# A minibinder on the surface of an Mth938 domain-containing protein

The surface that the binder covered on its target, an Mth938 domain-containing protein, consisted mostly of loops. It was rich in arginine and lysine, with tryptophan and histidine rings among them. All structures and effects on binding described here were computed, not measured.

Target sequence: MTSPTVKALSWGIMEIPDVGNGKDFKLWPGGGREWNWGETGTRHRPGIQVSDIEELITKGATVVVLSRGFENKLRVDAGVLDYLADKNVSVHIAATPEAVTMYNSLAGTTLVGGLFHSTC

Starting binder, 76 residues: MSEEEYEDLLDFMHENYDELIRQFKEYVKENGFSLEEQYEVQERLLEGKYKLFYKQFKDYKKNGKVSKFDFELLFQ

Computed backbone of the complex, before any changes:
């Protein structure tokens, strides 16, 4: 199973051929879907929560990339790092352009998952 | 603006971005812009989106209702 790659990125839009086009995505080995923040109640603060990440782990990710938006306004909740460490899952956190580049570099050869947010 | 209010603005922008884009497409269609004009207006949208959202965010906080985006603000 390979993780789908991001074909194009600009402010407010990501293009992921095997998954769709939109502003926010969850991606994992073998697939992905649009990330709806309302499902878990996510806000820019305190940011990405464990409940946002659990699906990636269930789908088999052993490395996750967390994007913070183009302006780094999406935070990562404090419990996320502990959760991932307990699962022996590596994490990379970056602004979205760097996050996409890193994710794409891993997608062909690792079980990489990601949460992507392409606005602020 | 306080840090907390700014973060509320960011959440408001995120929740309403798809609607901004939908209304912008209607605005372009209704004004019959040429291809060159569409390019210019799209550039103005990218540069002015915070101004548009800030106006609507203030209206929302005051009135509890999200008003239509005023794309004429892009030309001011």
């Amino acid at each position: 199973m390979t993780s789908p790659t991001v074909k194009a990125l600009s402010w407010g839009i990501m293009e992921i051929p095997d998954v769709g086009n939109g502003k926010d995505f969850k991606l994992w080995p073998g697939g992905g879907r649009e990330w709806n923040w309302g499902e878990t109640g996510t806000r820019h603060r305190p940011g990405i929560q464990v409940s946002d990440i659990e699906e990636l782990i269930t789908k088999g990710a052993t490395v996750v990339v967390l994007s913070r938006g183009f302006e780094n306004k999406l935070r990562v909740d404090a419990g996320v790092l502990d959760y991932l460490a307990d699962k022996n899952v590596s994490v990379h956190i970056a602004a979205t352009p760097e996050a996409v580049t890193m994710y794409n570099s891993l997608a062909g050869t690792t079980l990489v998952g990601g949460l992507f947010h392409s606005t602020c | 603006m306080s840090e907390e209010e700014y973060e509320d603005l960011l959440d408001f922008m995120h929740e309403n971005y798809d609607e901004l884009i939908r209304q912008f497409k209607e605005y372009v269609k209704e004004n019959g812009f040429s291809l060159e004009e569409q390019y210019e207006v799209q550039e103005r949208l990218l540069e002015g989106k915070y101004k548009l959202f800030y106006k609507q965010f203030k209206d929302y906080k005051k009135n509890g209702k999200v008003s239509k985006f005023d794309f004429e603000l892009l030309f001011q």

The binder's first helix ran from target R45 and R75, past R43 and H44, to K23 and W11. Its second helix touched target W11 through K49. Each variant was compared with the working design, the best one found up to that point. Substitutions always refer to the binder.

## The contact face of the first helix

The first variant carried E to R at position 7 and Y to H at position 17, and its predicted binding deteriorated sharply. No reliable pose emerged. Binder E7 had formed salt bridges with target R45 and R75, which an arginine would probably repel, while Y17 had rested on target W11, G12, K23 and T119.

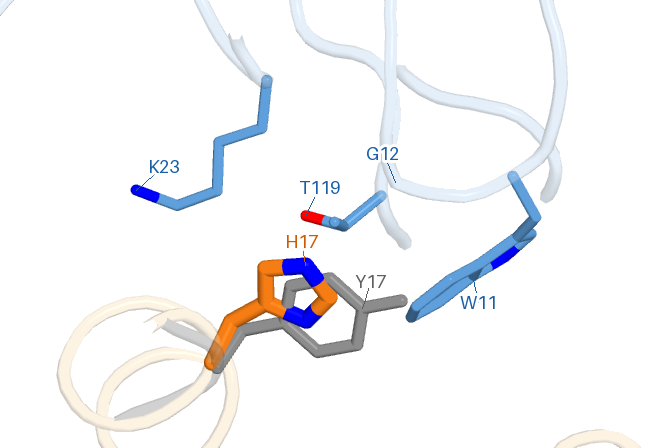
Y to H at position 17, overlaid on the earlier pose near target W11, G12, K23 and T119, with the old side chain gray, the new one orange and the target blue. Throughout, dashed lines are the polar contacts of just the one model drawn; the discussion ignores those that don't recur across predictions.

Two changes were made to the starting binder: D to N at position 11 and H to F at position 14. The predicted outcome was a large decline, with placement uncertain. Binder D11 had hydrogen-bonded to target H44, including its backbone, and H14 to target D24. Asparagine lacks aspartate's charge, and phenylalanine cannot make the histidine's bond, so either may have mattered.

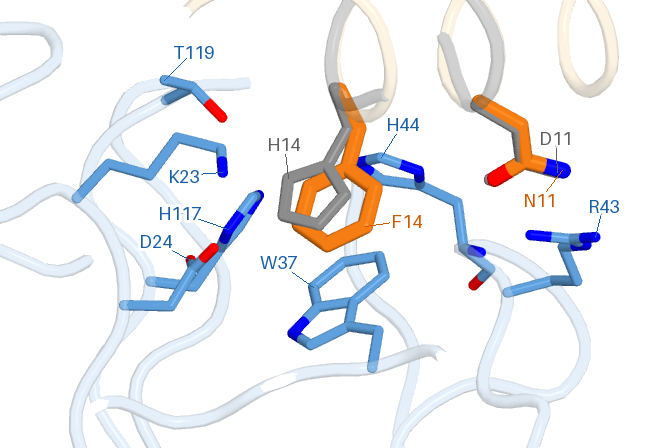
D to N at position 11 and H to F at position 14, overlaid on the earlier pose near target D24, W37, R43 and H44.

With E to D at position 7 and Y to E at position 17, the binder was predicted to grip far more loosely. Binder D7 kept the arginine salt bridges. E17 paired with target K23 and hydrogen-bonded to T119, but left W11 and G12. New polar contacts apparently did not replace the ring's packing.

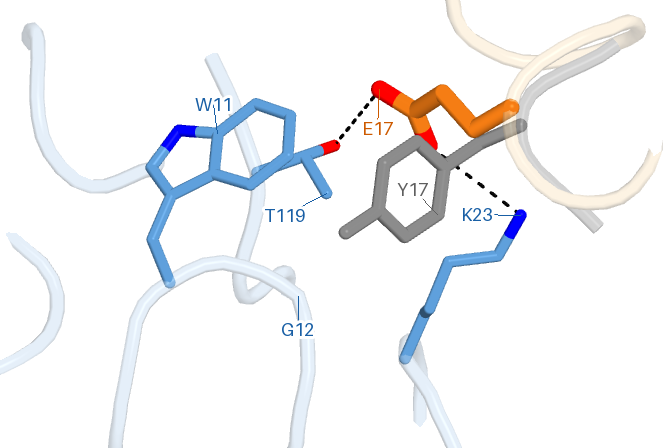
Y to E at position 17, near target W11, G12, K23 and T119.

For E to N at position 3, D to E at position 11 and H to E at position 14, predicted binding fell steeply. The model could not place this variant with confidence. Binder E3 had paired with target R45 and R75, which neutral asparagine cannot do, and the longer acid at position 11 may have fitted poorly against target H44.

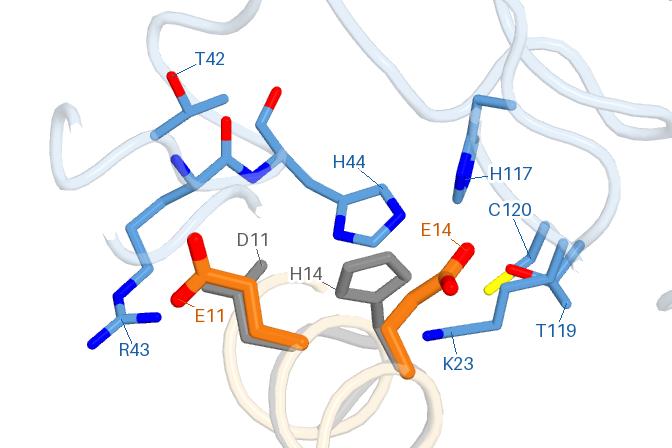
D to E at position 11 and H to E at position 14, overlaid on the earlier pose near target K23, R43 and H44.

The next substitutions were E to Y at position 7 and G to D at position 48. The predicted outcome was an improvement, and this variant became the working design. Binder Y7 gave up the salt bridges but lay against target H44 and R45 and hydrogen-bonded to R75. Aromatic rings often stack well on histidine and arginine. Position 48, in the second helix, made no lasting contact before or after, although replacing glycine could have steadied the helix, so the credit could not be divided.

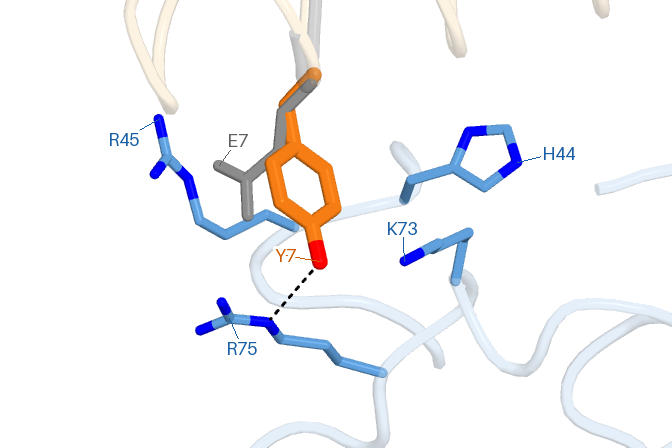
E to Y at position 7, near target H44, R45, K73 and R75.

## Both helices and the tryptophan loop

Once F to L at position 33, Q to Y at position 42 and K to P at position 49 were made, the modelled grip was far looser. Binder positions 33 and 42 stayed clear of the target. P49 lost the lysine's contact with target W11, and proline, lacking a backbone NH, may also have distorted the second helix.

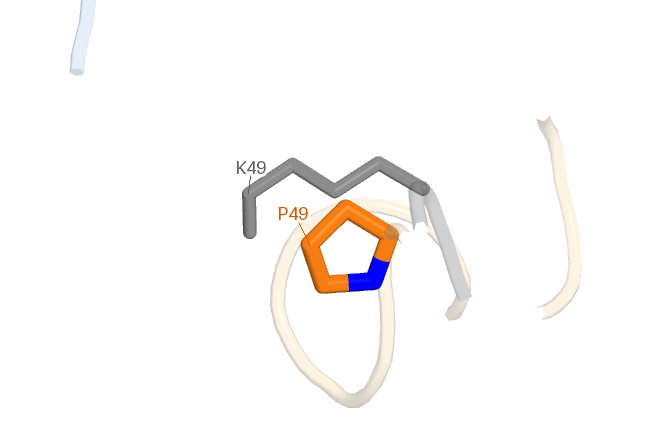
K to P at position 49, with the old binder overlaid on the new pose and no target residue near enough to draw.

For E to D at position 3 and Y to K at position 17, predicted binding deteriorated greatly. No dependable pose was found. The shorter acid may have reached target R75 less easily, while lysine replaced the ring on target W11 and G12 with a positive charge near K23.

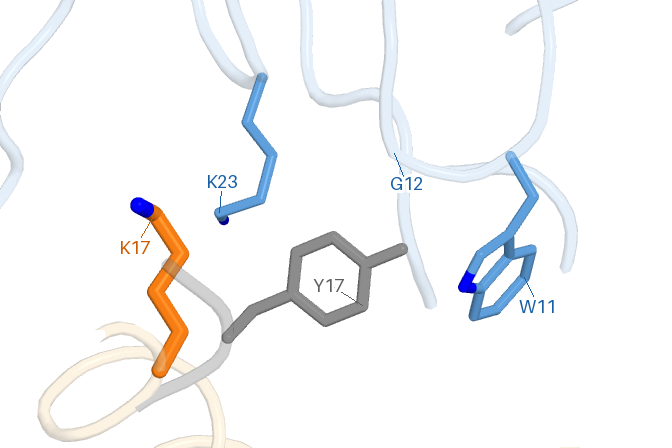
Y to K at position 17, near target W11, G12 and K23.

The binder next received Y to F at position 17 and L to A at position 46. The predicted result was a decline. Binder F17 kept the tyrosine's contacts with target W11, G12 and K23, whereas A46 lost the leucine's faint contact with W11. Such small differences did not clearly explain the result.

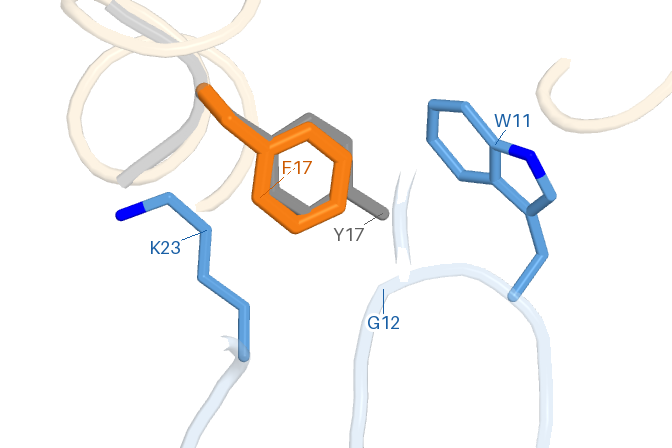
Y to F at position 17, near target W11, G12 and K23.

With E to R at position 3 and Y to L at position 17, the binder was expected to hold more loosely. Binder R3 replaced a salt bridge to target R75 with a like charge beside R45 and R75. L17 still touched target W11 but no longer G12 or K23, suggesting that leucine covered this patch less well than a ring.

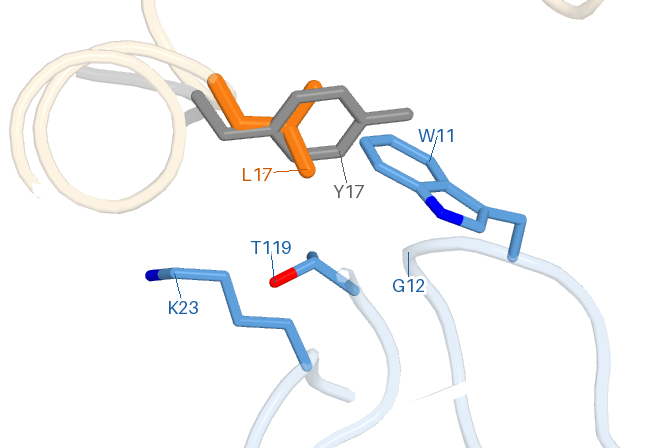
Y to L at position 17, near target W11, G12, K23 and T119.

## The target's arginines and H44

For E to R at position 3, Y to L at position 7 and D to V at position 11, predicted binding dropped sharply. The pose was unresolved. Besides the charge reversal, neither leucine nor valine could supply the side-chain hydrogen bonds that had reached target R75 and H44.

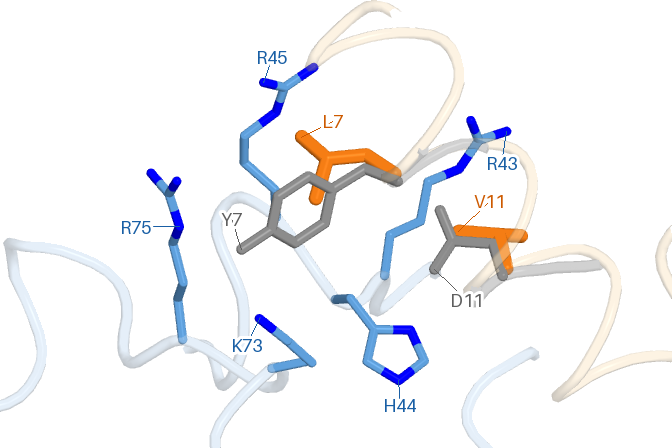
Y to L at position 7 and D to V at position 11, overlaid on the earlier pose near target R43, H44, R45 and R75.

Another variant combined D to R at position 11 with K to M at position 49. The computed outcome was a large decline, again without a trustworthy pose. Arginine put a bulky positive group where aspartate had met target R43 and H44, a likelier cause than methionine beside target W11, though the two were not separated.

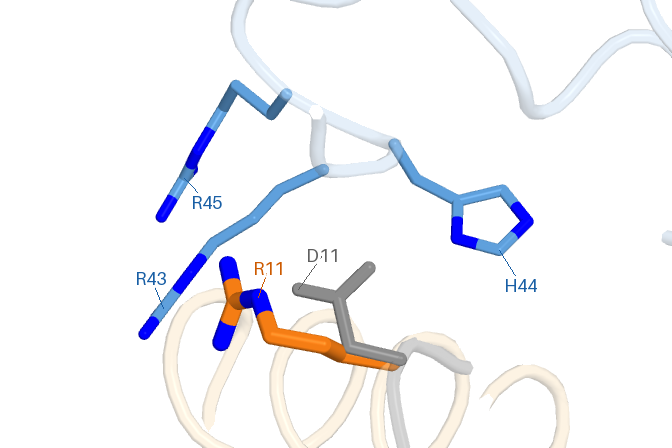
D to R at position 11, overlaid on the earlier pose near target R43, H44 and R45.

Once L to P at position 10 and D to K at position 11 were made, the predicted grip was much weaker. Placement was again doubtful. Binder L10 had nestled against target H44, K73 and C120. Proline probably disturbed the helix there, while lysine would face the like charge of target R43.

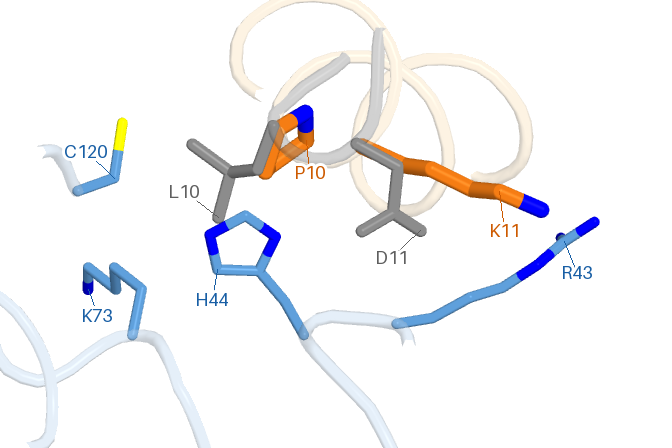
L to P at position 10 and D to K at position 11, overlaid on the earlier pose near target R43, H44, K73 and C120.

## Around target W11 and K23

For Y to F at position 17, Q to Y at position 42 and L to A at position 46, predicted binding improved greatly, and this variant became the working design. Binder Y42 hydrogen-bonded to the backbone of target W11 and lay against I13, where glutamine had made no lasting contact. Binder F17 covered target W11, G12, K23 and T119. Along the second helix, L45 and A46 now met target W11, and K49 touched target C120 and formed a salt bridge with E71.

The same substitutions at positions 17 and 46 had lowered predicted binding on their own, so Y42 made the difference in this setting. It had not reached the target in the variant containing P49, which suggested that it needed a suitably placed second helix.

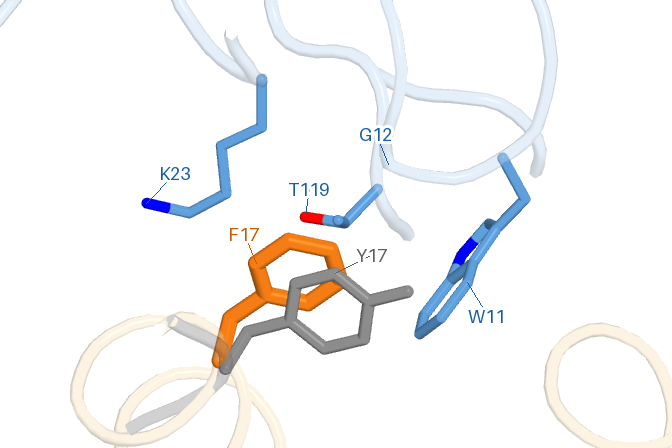
Y to F at position 17, near target W11, G12, K23 and T119.

Three changes followed: Y to F at position 6, H to D at position 14 and K to E at position 29. The predicted outcome was essentially no change, and the working design was kept. Binder F6 touched target K73 as tyrosine had, and position 29 remained outside the interface. D14 paired with target K23 and hydrogen-bonded to T119, perhaps offsetting the lost bond to D24 and the like charge beside it.

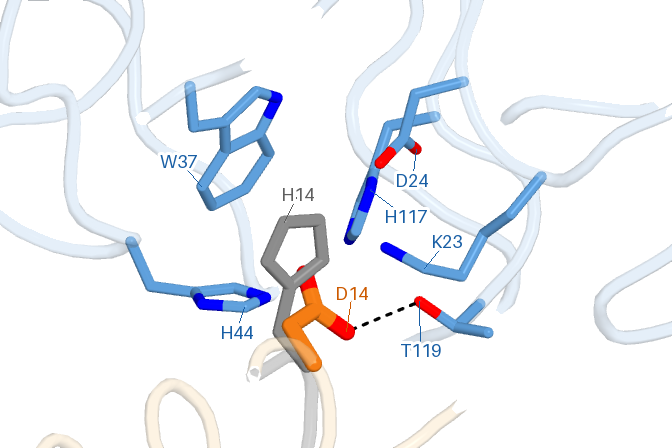
H to D at position 14, near target K23, D24, H44 and T119.

With E to Q at position 3 and K to F at position 49, the binder was predicted to grip far more loosely. Binder Q3 only grazed target R45 and R75, and F49 kept the packing on target W11 and C120 but could not pair with E71. Both substitutions removed salt bridges, a plausible source of the decline.

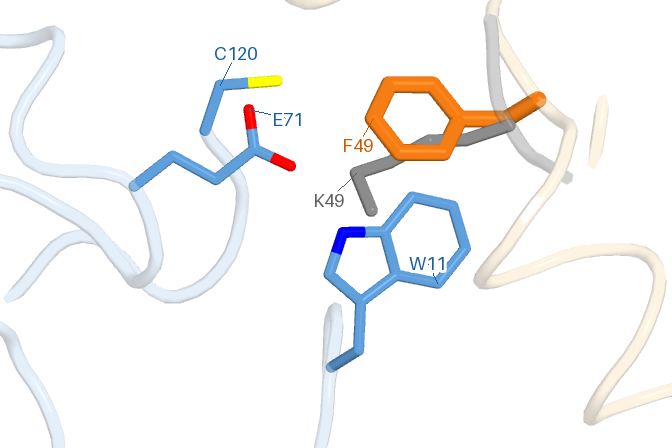
K to F at position 49, near target W11, E71 and C120.

For H to I at position 14 and L to I at position 45, predicted binding deteriorated. Binder I14 packed against target K23, W37, H44 and H117 but offered D24 no hydrogen bond. I45, branched closer to the backbone than leucine, only brushed target W11. Either loss could have contributed.

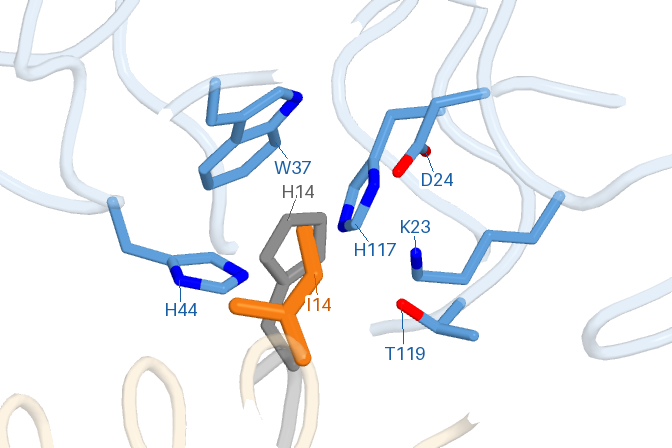
H to I at position 14, near target K23, D24, W37, H44 and H117.

## The aromatic contacts of both helices

Three starting residues were restored: Y to E at position 7, F to Y at position 17 and Y to Q at position 42. The predicted outcome was a large decline. Binder E7 regained its salt bridges but left target H44, and Y17 matched phenylalanine's contacts. Q42 lost target W11 and I13, while binder L45 and A46 also left W11, consistent with Y42 anchoring the second helix.

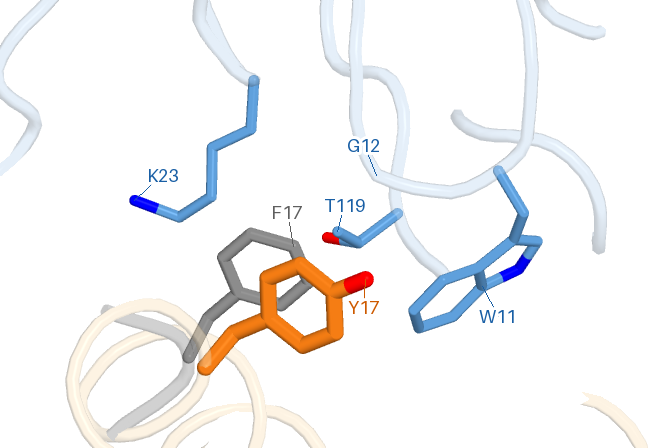
F to Y at position 17, near target W11, G12, K23 and T119.

Once F to D at position 17 and K to Y at position 49 were made, the expected grip was far looser. Binder D17 paired with target K23 but abandoned W11, G12 and T119. Y49 kept none of the lysine's contacts, and binder Y42 and L45 also disengaged, suggesting that the contacts around target W11 depended on one another.

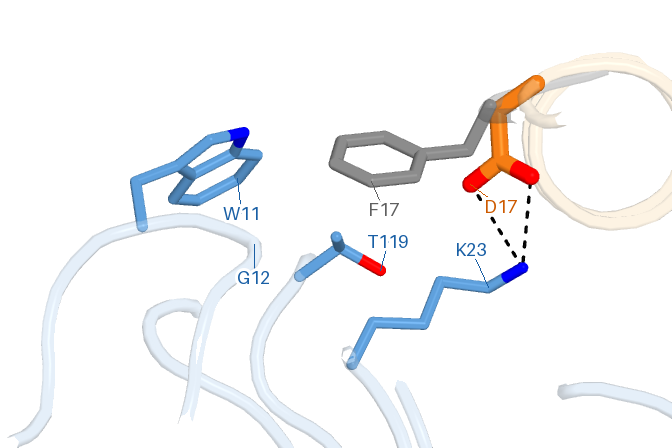
F to D at position 17, near target W11, G12, K23 and T119.

For E to R at position 3, Y to L at position 7 and F to H at position 17, predicted binding fell sharply. Binder R3 sat near the like charges of target R45 and R75. L7 kept R45 but lost H44 and the hydrogen bond to R75, and the smaller ring of H17 missed target G12. All three could have contributed.

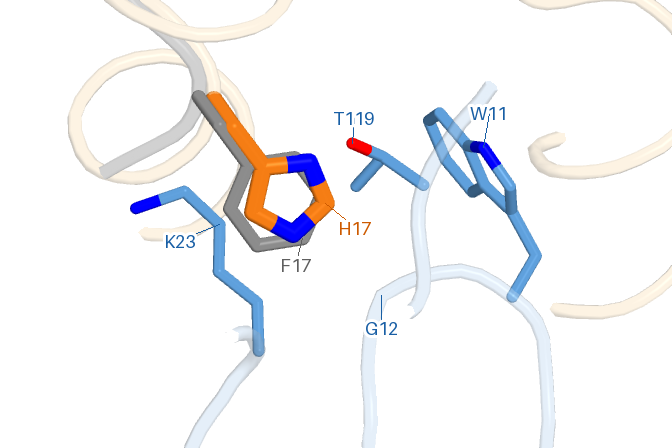
F to H at position 17, near target W11, G12, K23 and T119.

## What the target asks of a binder

The best design carried E to Y at position 7, Y to F at position 17, Q to Y at position 42, L to A at position 46 and G to D at position 48. It was predicted to bind far better than the starting binder, with a confidently modelled interface.

Final sequence: MSEEEYYDLLDFMHENFDELIRQFKEYVKENGFSLEEQYEVYERLAEDKYKLFYKQFKDYKKNGKVSKFDFELLFQ

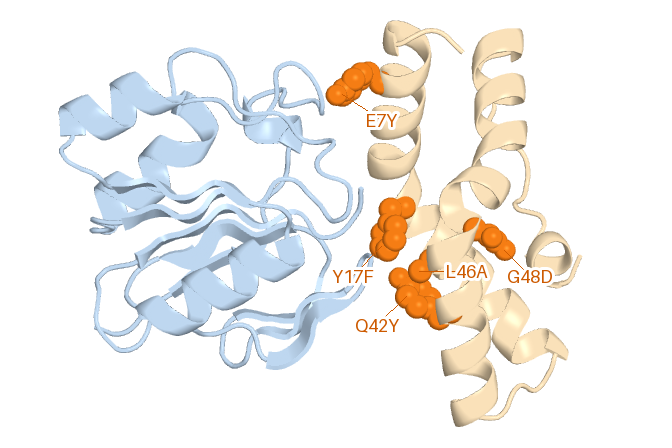
The final complex, with the target pale blue, the binder pale orange and the side chains that differ from the start as orange spheres.

On the binder's first helix, the predictions favored glutamate at position 3 facing target R75, tyrosine at 7 against target H44 and R45, and aspartate at 11 engaging target R43 and H44. Every variant that replaced D11 lost a reliable pose, though each carried other substitutions too. The best design also kept leucine at 10 against target H44, K73 and C120. Position 14 accepted histidine or aspartate, both able to hydrogen-bond there, and position 17 did best with phenylalanine or tyrosine over target W11 and G12.

On the second helix, the predictions favored tyrosine at position 42 reaching the backbone of target W11, leucine at 45 and alanine at 46 against that tryptophan, and lysine at 49 pairing with target E71. They argued against positive charges facing the target's arginines, proline within either contact helix, and charged side chains in place of the ring at position 17.